A nanobody against a Propionibacteriales STAS domain protein

Our starting design is a nanobody of 120 residues, modelled against a STAS domain-containing protein from Propionibacteriales.

The target sequence: MSEQDRRLWHVTLTVAGDTVEPMLLRGALSRLREERPFIDTVEFTQNSAELQFWDEGAAMLDVASLALRLWSEHRESAGLPNWETVGLEVVEKSVRDTRGGVRSDQLTAPAPHPFHL

The starting nanobody: QVQLQESGGGLVQAGGSLRLSCAASGSIFGIYSMGWYRQAPGKEREQVAGINILGSTTYADSVKGRFTISRDNDTVYLQMNSLKPEDTAVYYCAAERKFFSRGYEEETYWGQGTQVTVSS

Structure prediction before any mutation:
């Protein structure tokens, strides 16, 4: 009765900093995902990482504020470097679903992707 | 809120097949992992099959090779072949997700269950 509709948000968080050996980084990012199973995907280069996950919240700002603390709160237990958050996207599911319904006929060559976890 | 409704249960002879369906209210595709669980009288509920948001599947050893979980948007299926009397149980559909904002507490939604009875 007192519960209202929950809003779901897709979060993309980008962190970056000094170069780290890719094998060590892969191991540390794998530990992060094991420790924090809400993280859905991780892509990385030797000096950056992009994390994607779903979260819930009443307002975008609340979701964004929490997401901006993810790296600083959880990187150390996984042995990850003290990188900075350099990008954030938070999009509500209803908007994201509408975007998924819009067709694009543009022909583009995909850029080379970074390592995928 | 996510509401789950199972269908497809019933009485079947050993060696037969059944297909269970689980319809979800609301769009859960790509967000929630889904699973089928079963509980026989006097036993603990156990997972028989799961499918995560990336489509990767898992199975209990007791059903591997006989049961197949699949997903079509917000509907999840369990194809059960070569059924045995030991498969007799109430089968439940579940949707599971951990959220960062909820302190990593797992949120689980359950269906009401559908009876599967396998006679010899």
């Amino acid at each position: 009765m007192s519960e209202q509709d929950r809003r779901l948000w897709h979060v993309t968080l980008t962190v970056a900093g000094d170069t780290v050996e890719p094998m060590l980084l892969r191991g540390a990012l794998s530990r992060l995902r094991e420790e924090r199973p809400f993280i859905d995907t991780v892509e990385f280069t030797q000096n950056s990482a992009e994390l994607q996950f779903w979260d819930e919240g009443a307002a975008m700002l609340d979701v964004a504020s929490l997401a901006l603390r993810l790296w600083s709160e959880h990187r150390e237990s996984a042995g990850l470097p003290n990188w900075e958050t350099v990008g954030l996207e938070v999009v509500e599911k209803s908007v994201r679903d509408t975007r998924g319904g819009v067709r694009s006929d543009q022909l583009t060559a995909p850029a080379p992707h970074p390592f995928h976890l | 809120q996510v509401q789950l409704q199972e269908s497809g249960g019933g009485l079947v002879q050993a060696g037969g097949s059944l297909r269970l369906s689980c319809a979800a209210s609301g769009s859960i595709f790509g967000i929630y992992s889904m699973g089928w669980y079963r509980q026989a009288p006097g036993k603990e509920r156990e997972q028989v099959a799961g499918i995560n948001i990336l489509g990767s599947t898992t199975y209990a050893d007791s059903v591997k090779g006989r049961f197949t979980i699949s997903r079509d948007n917000d509907t999840v299926y369990l194809q059960m072949n070569s059924l045995k009397p030991e498969d007799t149980a109430v089968y439940y559909c579940a949707a599971e997700r951990k959220f960062f904002s909820r302190g990593y507490e797992e949120e689980t939604y359950w269906g009401q269950g559908t009876q599967v009875t396998v006679s010899s």

Every structure and binding outcome here comes from prediction, and none has been measured. Numbering runs sequentially along each chain, without an antibody scheme.

The binder makes most of its contacts through CDR3. Its Arg97, Phe99 and Ser101 lie along the target strand running from Phe53 to Glu56, while its Phe100 and Tyr104 reach target Phe38 and the helical residue His74. CDR1 meets target Trp54 and Lys93, and CDR2 meets target Asp40. We compare each mutant with the working design, the best one so far.

1. When Arg102Ile is introduced into CDR3 of the working design, predicted binding declines. The arginine sits near a like charge, target Arg6, but also packs against target Glu56. Isoleucine removes the charge clash yet hardly reaches Glu56, so the lost contact seems to outweigh the relief. We keep the arginine.

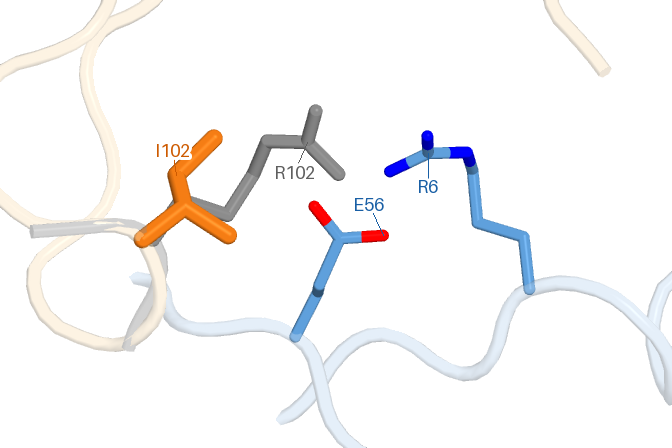
Arg102Ile beside target Arg6 and Glu56, with the old side chain gray, the new one orange and target residues blue, as in all the close-ups. Dashes in these pictures mark polar contacts in a single prediction; some don't hold up in repeat predictions, and the text doesn't count them.

2. Bearing Arg102Glu, the binder is predicted to hold the target less strongly. Glutamate might have paired with target Arg6, but it finds no stable partner, and binder Glu107 now lies near the like charge of target Glu56. Both replacements give up the packing on Glu56, which suggests that this is what makes arginine worth keeping.

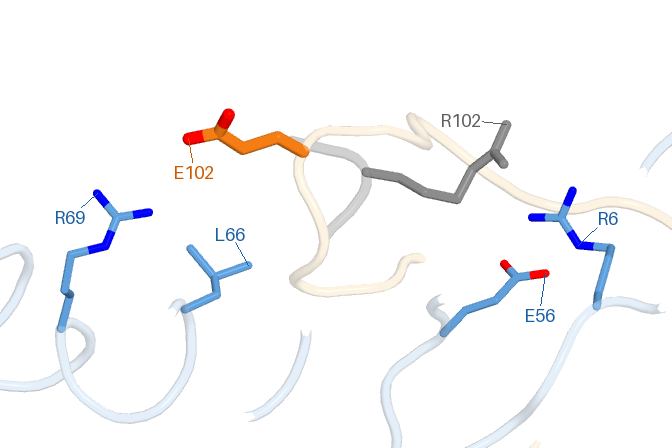
Arg102Glu with target Arg6, Glu56, Leu66 and Arg69.

3. Ile53Asp, in CDR2, is expected to weaken the complex. The isoleucine rests against target Asp40, whereas aspartate sets one negative charge beside another. Binder Arg97 also loses its hydrogen bond to the backbone of target Trp54. Lost packing and repulsion probably both contribute, and Ile53 stays.

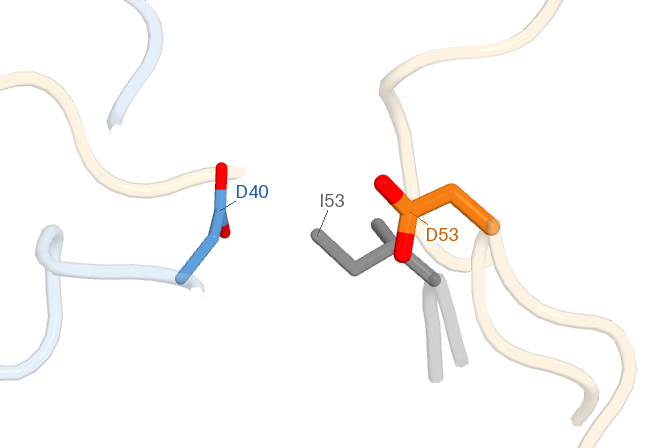
Ile53Asp beside target Asp40.

4. When Ser27Gly goes into CDR1, predicted binding holds about steady. The serine only grazes target Lys93 and Asp97, while the glycine makes a backbone hydrogen bond to Lys93. That bond brings no clear gain, so the working design is unchanged.

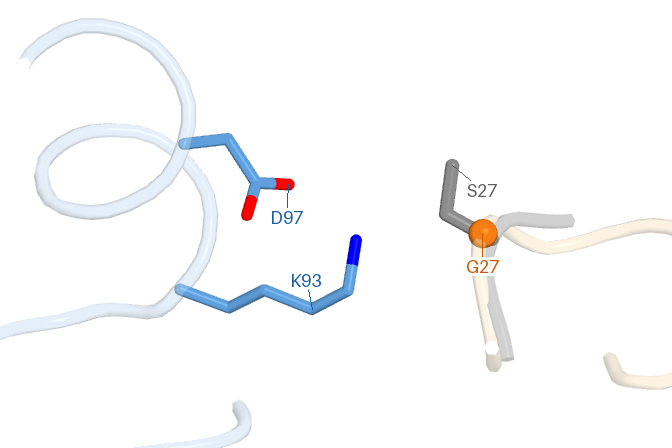
Ser27Gly with target Lys93 and Asp97.

5. With Gly30Leu, also in CDR1, the binder has much the same predicted affinity. Glycine and leucine make the same hydrogen bond to target Trp54 through the binder's backbone. The added side chain finds no contact of its own, and we leave the mutation behind.

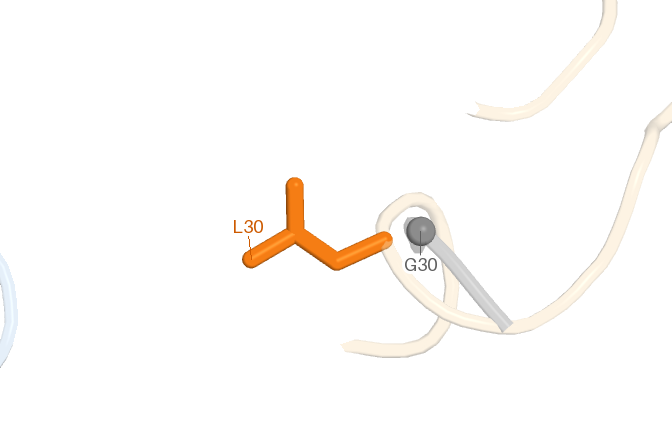
Gly30Leu, with no target residue close enough to be drawn.

6. Phe99Leu, in CDR3, is expected to weaken the complex severely. The phenylalanine lies against target Leu8, Trp54, Asp55 and Glu56, and with leucine the binder can no longer be placed reliably on the target. Leucine is hydrophobic too, so the likely requirement is the broad, flat face of a ring. Phe99 remains.

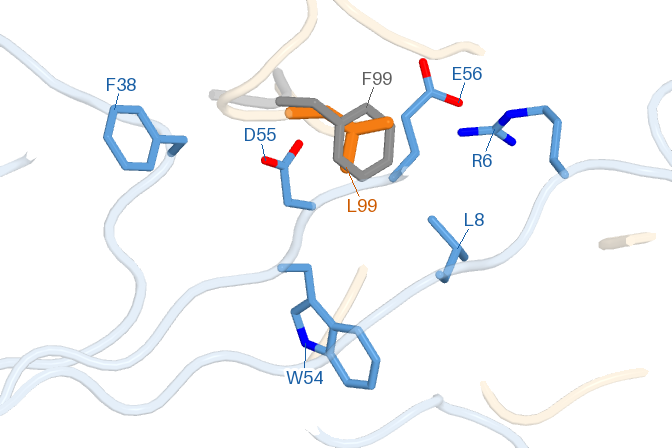
Phe99Leu among target Arg6, Leu8, Phe38, Trp54, Asp55 and Glu56.

7. When we put Ile31Met into CDR1, predicted binding falls. Both side chains pack against target Trp54 and Lys93, so the contacts do not explain the difference. Perhaps the stiffer, branched isoleucine fits at less cost than a flexible methionine. We retain it.

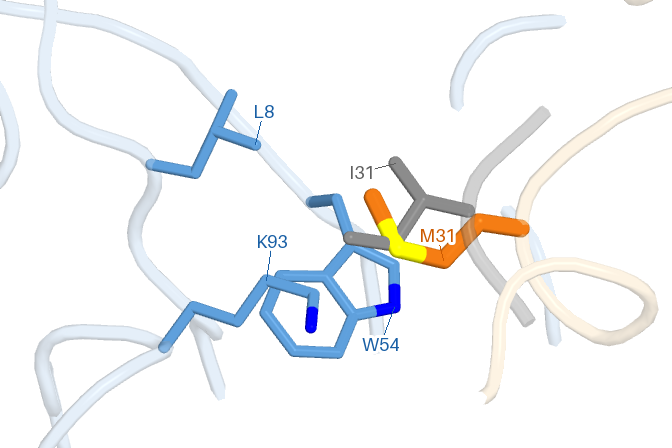
Ile31Met with target Leu8, Trp54 and Lys93.

8. Carrying Arg97Phe in CDR3, the binder is predicted to bind far less strongly. The arginine forms a salt bridge with target Asp40, hydrogen bonds to the backbone of target Phe38 and Trp54, and packs against Trp54. A phenyl ring offers neither the charge nor the hydrogen bond donors, and the mutant has no dependable binding pose. Arg97 stays.

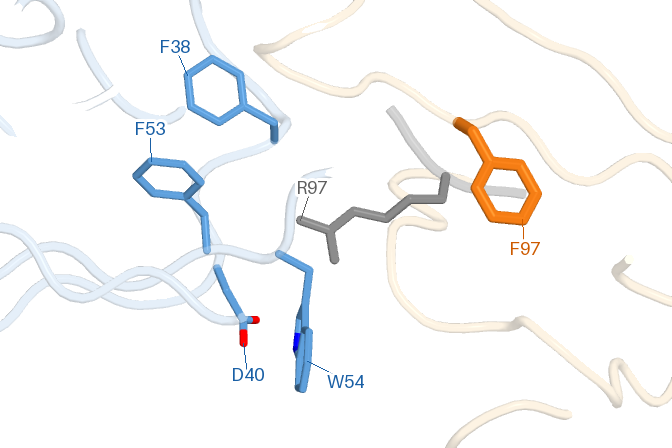
Arg97Phe with target Phe38, Asp40, Phe53 and Trp54.

9. Leu54Phe, in CDR2, is expected to strengthen the complex. The leucine makes no lasting contact, but phenylalanine packs against the target's strand residues Asp40 and Thr41. The larger side chain apparently spans a gap, and even polar residues offer carbon surface for a ring to rest on. This mutant becomes the working design.

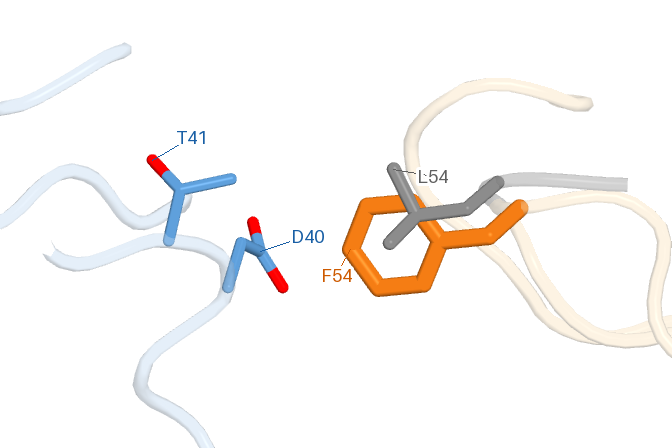
Leu54Phe beside target Asp40 and Thr41.

10. When Ser27Gly is introduced again, now alongside binder Phe54, predicted binding is essentially unchanged. The serine brushes target Lys93 and Asp97, and this time the glycine merely brushes Lys93. The backbone hydrogen bond seen earlier does not recur, and we keep the serine.

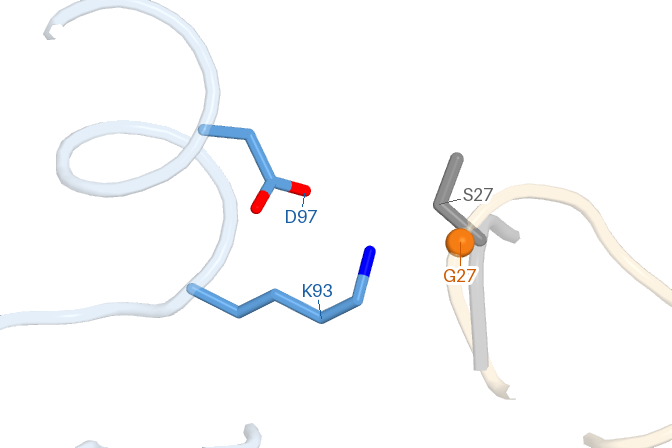
Ser27Gly in the Phe54 design, with target Lys93 and Asp97.

11. Bearing Arg97Ile, the binder has much weaker predicted binding. In the working design, the arginine pairs with target Asp40, bonds to the backbone of target Phe38 and lies against target Trp54. With isoleucine, no convincing pose emerges. Neither an aromatic nor an aliphatic group substitutes here, which points to the arginine's polar network as an anchor, and we retain it.

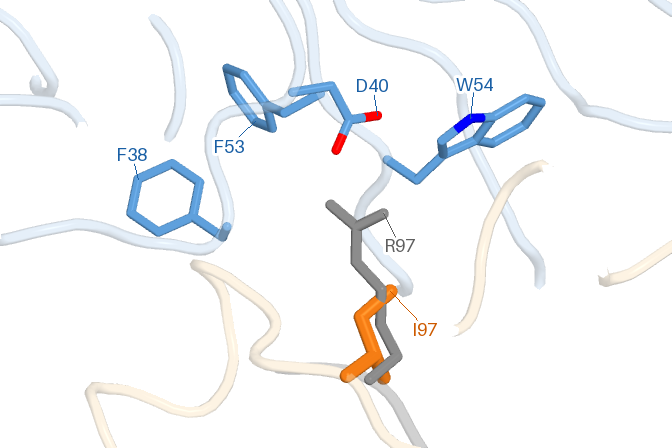
Arg97Ile with target Phe38, Asp40, Phe53 and Trp54.

12. Phe100Tyr, in CDR3, is expected to make the complex stronger. Both rings pack against target Phe38, Phe53, Leu66, Leu70 and His74, a largely hydrophobic pocket. Tyrosine adds a hydrogen bond to His74, and the backbone bond to target Asp55, present in the starting design, reappears. The hydroxyl seems to find a polar partner at no cost to packing. We carry Tyr100 forward with Phe54.

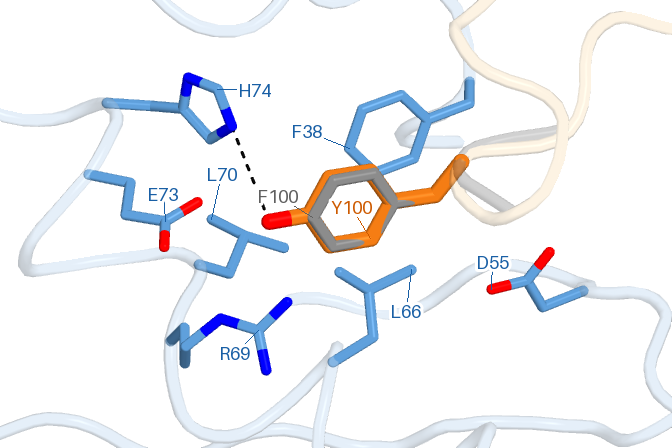
Phe100Tyr among target Phe38, Asp55, Leu66, Arg69, Leu70, Glu73 and His74.

13. When Lys98Ile enters CDR3, predicted binding stays about level. Either side chain packs against Pro37 in a target loop, suggesting that this contact needs only a stretch of hydrocarbon. Binder Arg97 loses its packing on target Trp54, without an evident penalty. The working design keeps Lys98.

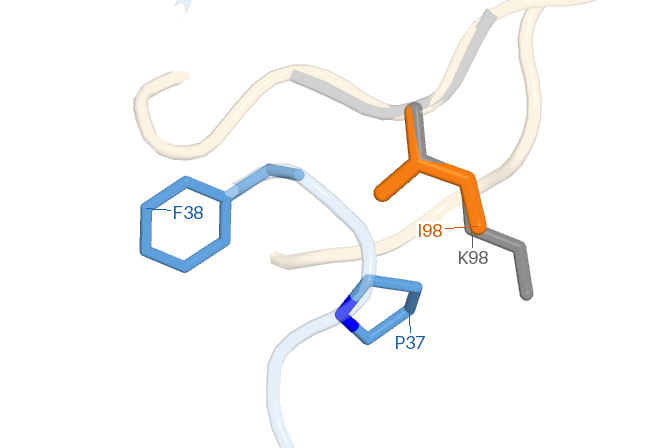
Lys98Ile with target Pro37 and Phe38.

14. With Ser27Arg, the binder is predicted to bind about as strongly as before. The serine just skims target Lys93, while arginine reaches target Asp97 and packs against it without forming a salt bridge. Since shrinking and enlarging this residue both change little, it appears peripheral. Ser27 remains.

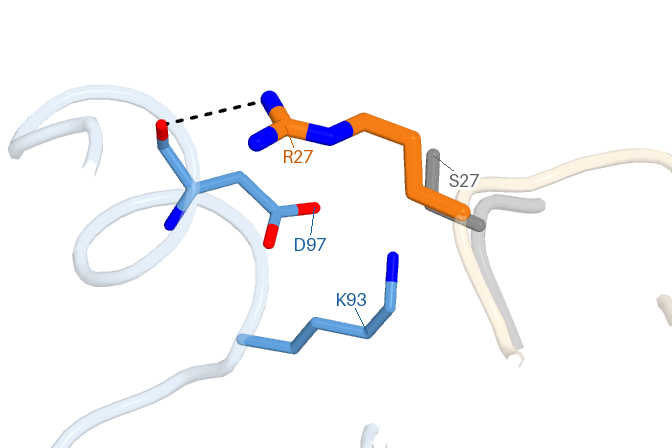
Ser27Arg with target Lys93 and Asp97.

15. Ile53Leu is expected to loosen the complex. Leucine has the same atoms as isoleucine but branches farther from the backbone, and the packing against target Asp40 dwindles to a glancing touch. Taken with the aspartate mutant, this suggests that the position depends on a close fit, which hydrophobicity alone does not supply. We keep Ile53.

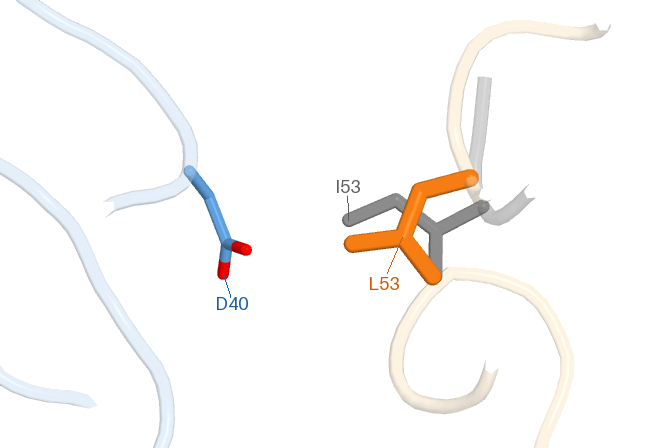
Ile53Leu beside target Asp40.

16. When Tyr104Glu is introduced into CDR3, predicted binding improves. The tyrosine packs against target Arg36 and Phe38 and hydrogen bonds to target His74. Glutamate keeps the Phe38 contact and forms a salt bridge with Arg36. That charge pair seems to outweigh losing both the His74 bond and the bond from binder Ser101 to the backbone of target Glu56. This mutant becomes the working design.

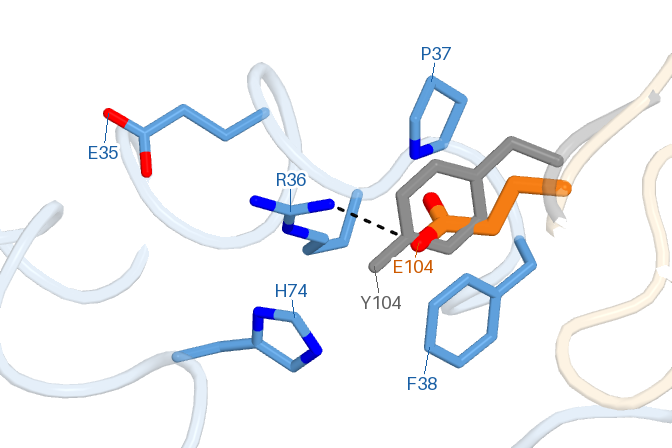
Tyr104Glu with target Glu35, Arg36, Pro37, Phe38 and His74.

The best design overall therefore carries Leu54Phe, Phe100Tyr and Tyr104Glu. It is predicted to bind far better than the starting nanobody, and its interface is modelled with confidence.

The final sequence: QVQLQESGGGLVQAGGSLRLSCAASGSIFGIYSMGWYRQAPGKEREQVAGINIFGSTTYADSVKGRFTISRDNDTVYLQMNSLKPEDTAVYYCAAERKFYSRGEEEETYWGQGTQVTVSS

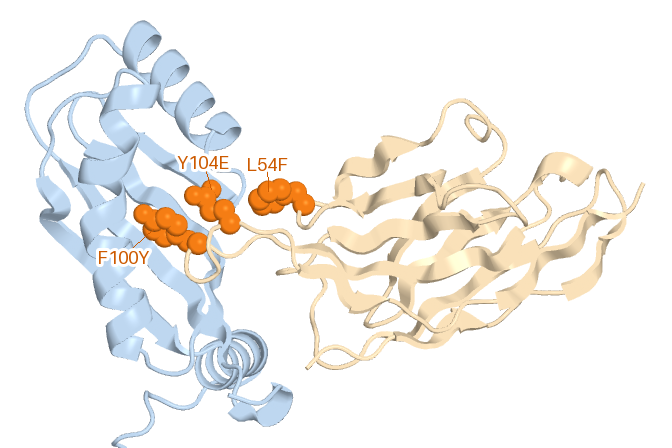
The whole final complex, with the target pale blue, the binder pale orange and the side chains that differ from the start as orange spheres.

So what does this target want from a binder? The predictions favor a CDR3 anchored by arginine at position 97, paired with target Asp40 and bonded to the nearby backbone, and by phenylalanine at 99, spread over target Leu8 and the Trp54 strand. They favor tyrosine at binder position 100, filling the hydrophobic pocket while bonding to target His74, and glutamate at 104, facing target Arg36. Arginine is preferred at 102, where the final model shows a salt bridge to target Glu56 despite the nearby Arg6.

Outside CDR3, the predictions favor isoleucine at binder positions 31 and 53, and phenylalanine at 54 to reach target Asp40 and Thr41. Binder positions 27, 30 and 98 tolerate the mutations tried but gain nothing clear from them. They argue against a hydrophobic replacement for binder Arg97, a negative charge at binder position 53 beside target Asp40, and the assumption that similar hydrophobic residues are interchangeable: leucine for Phe99 or Ile53, and methionine for Ile31, all reduce predicted binding.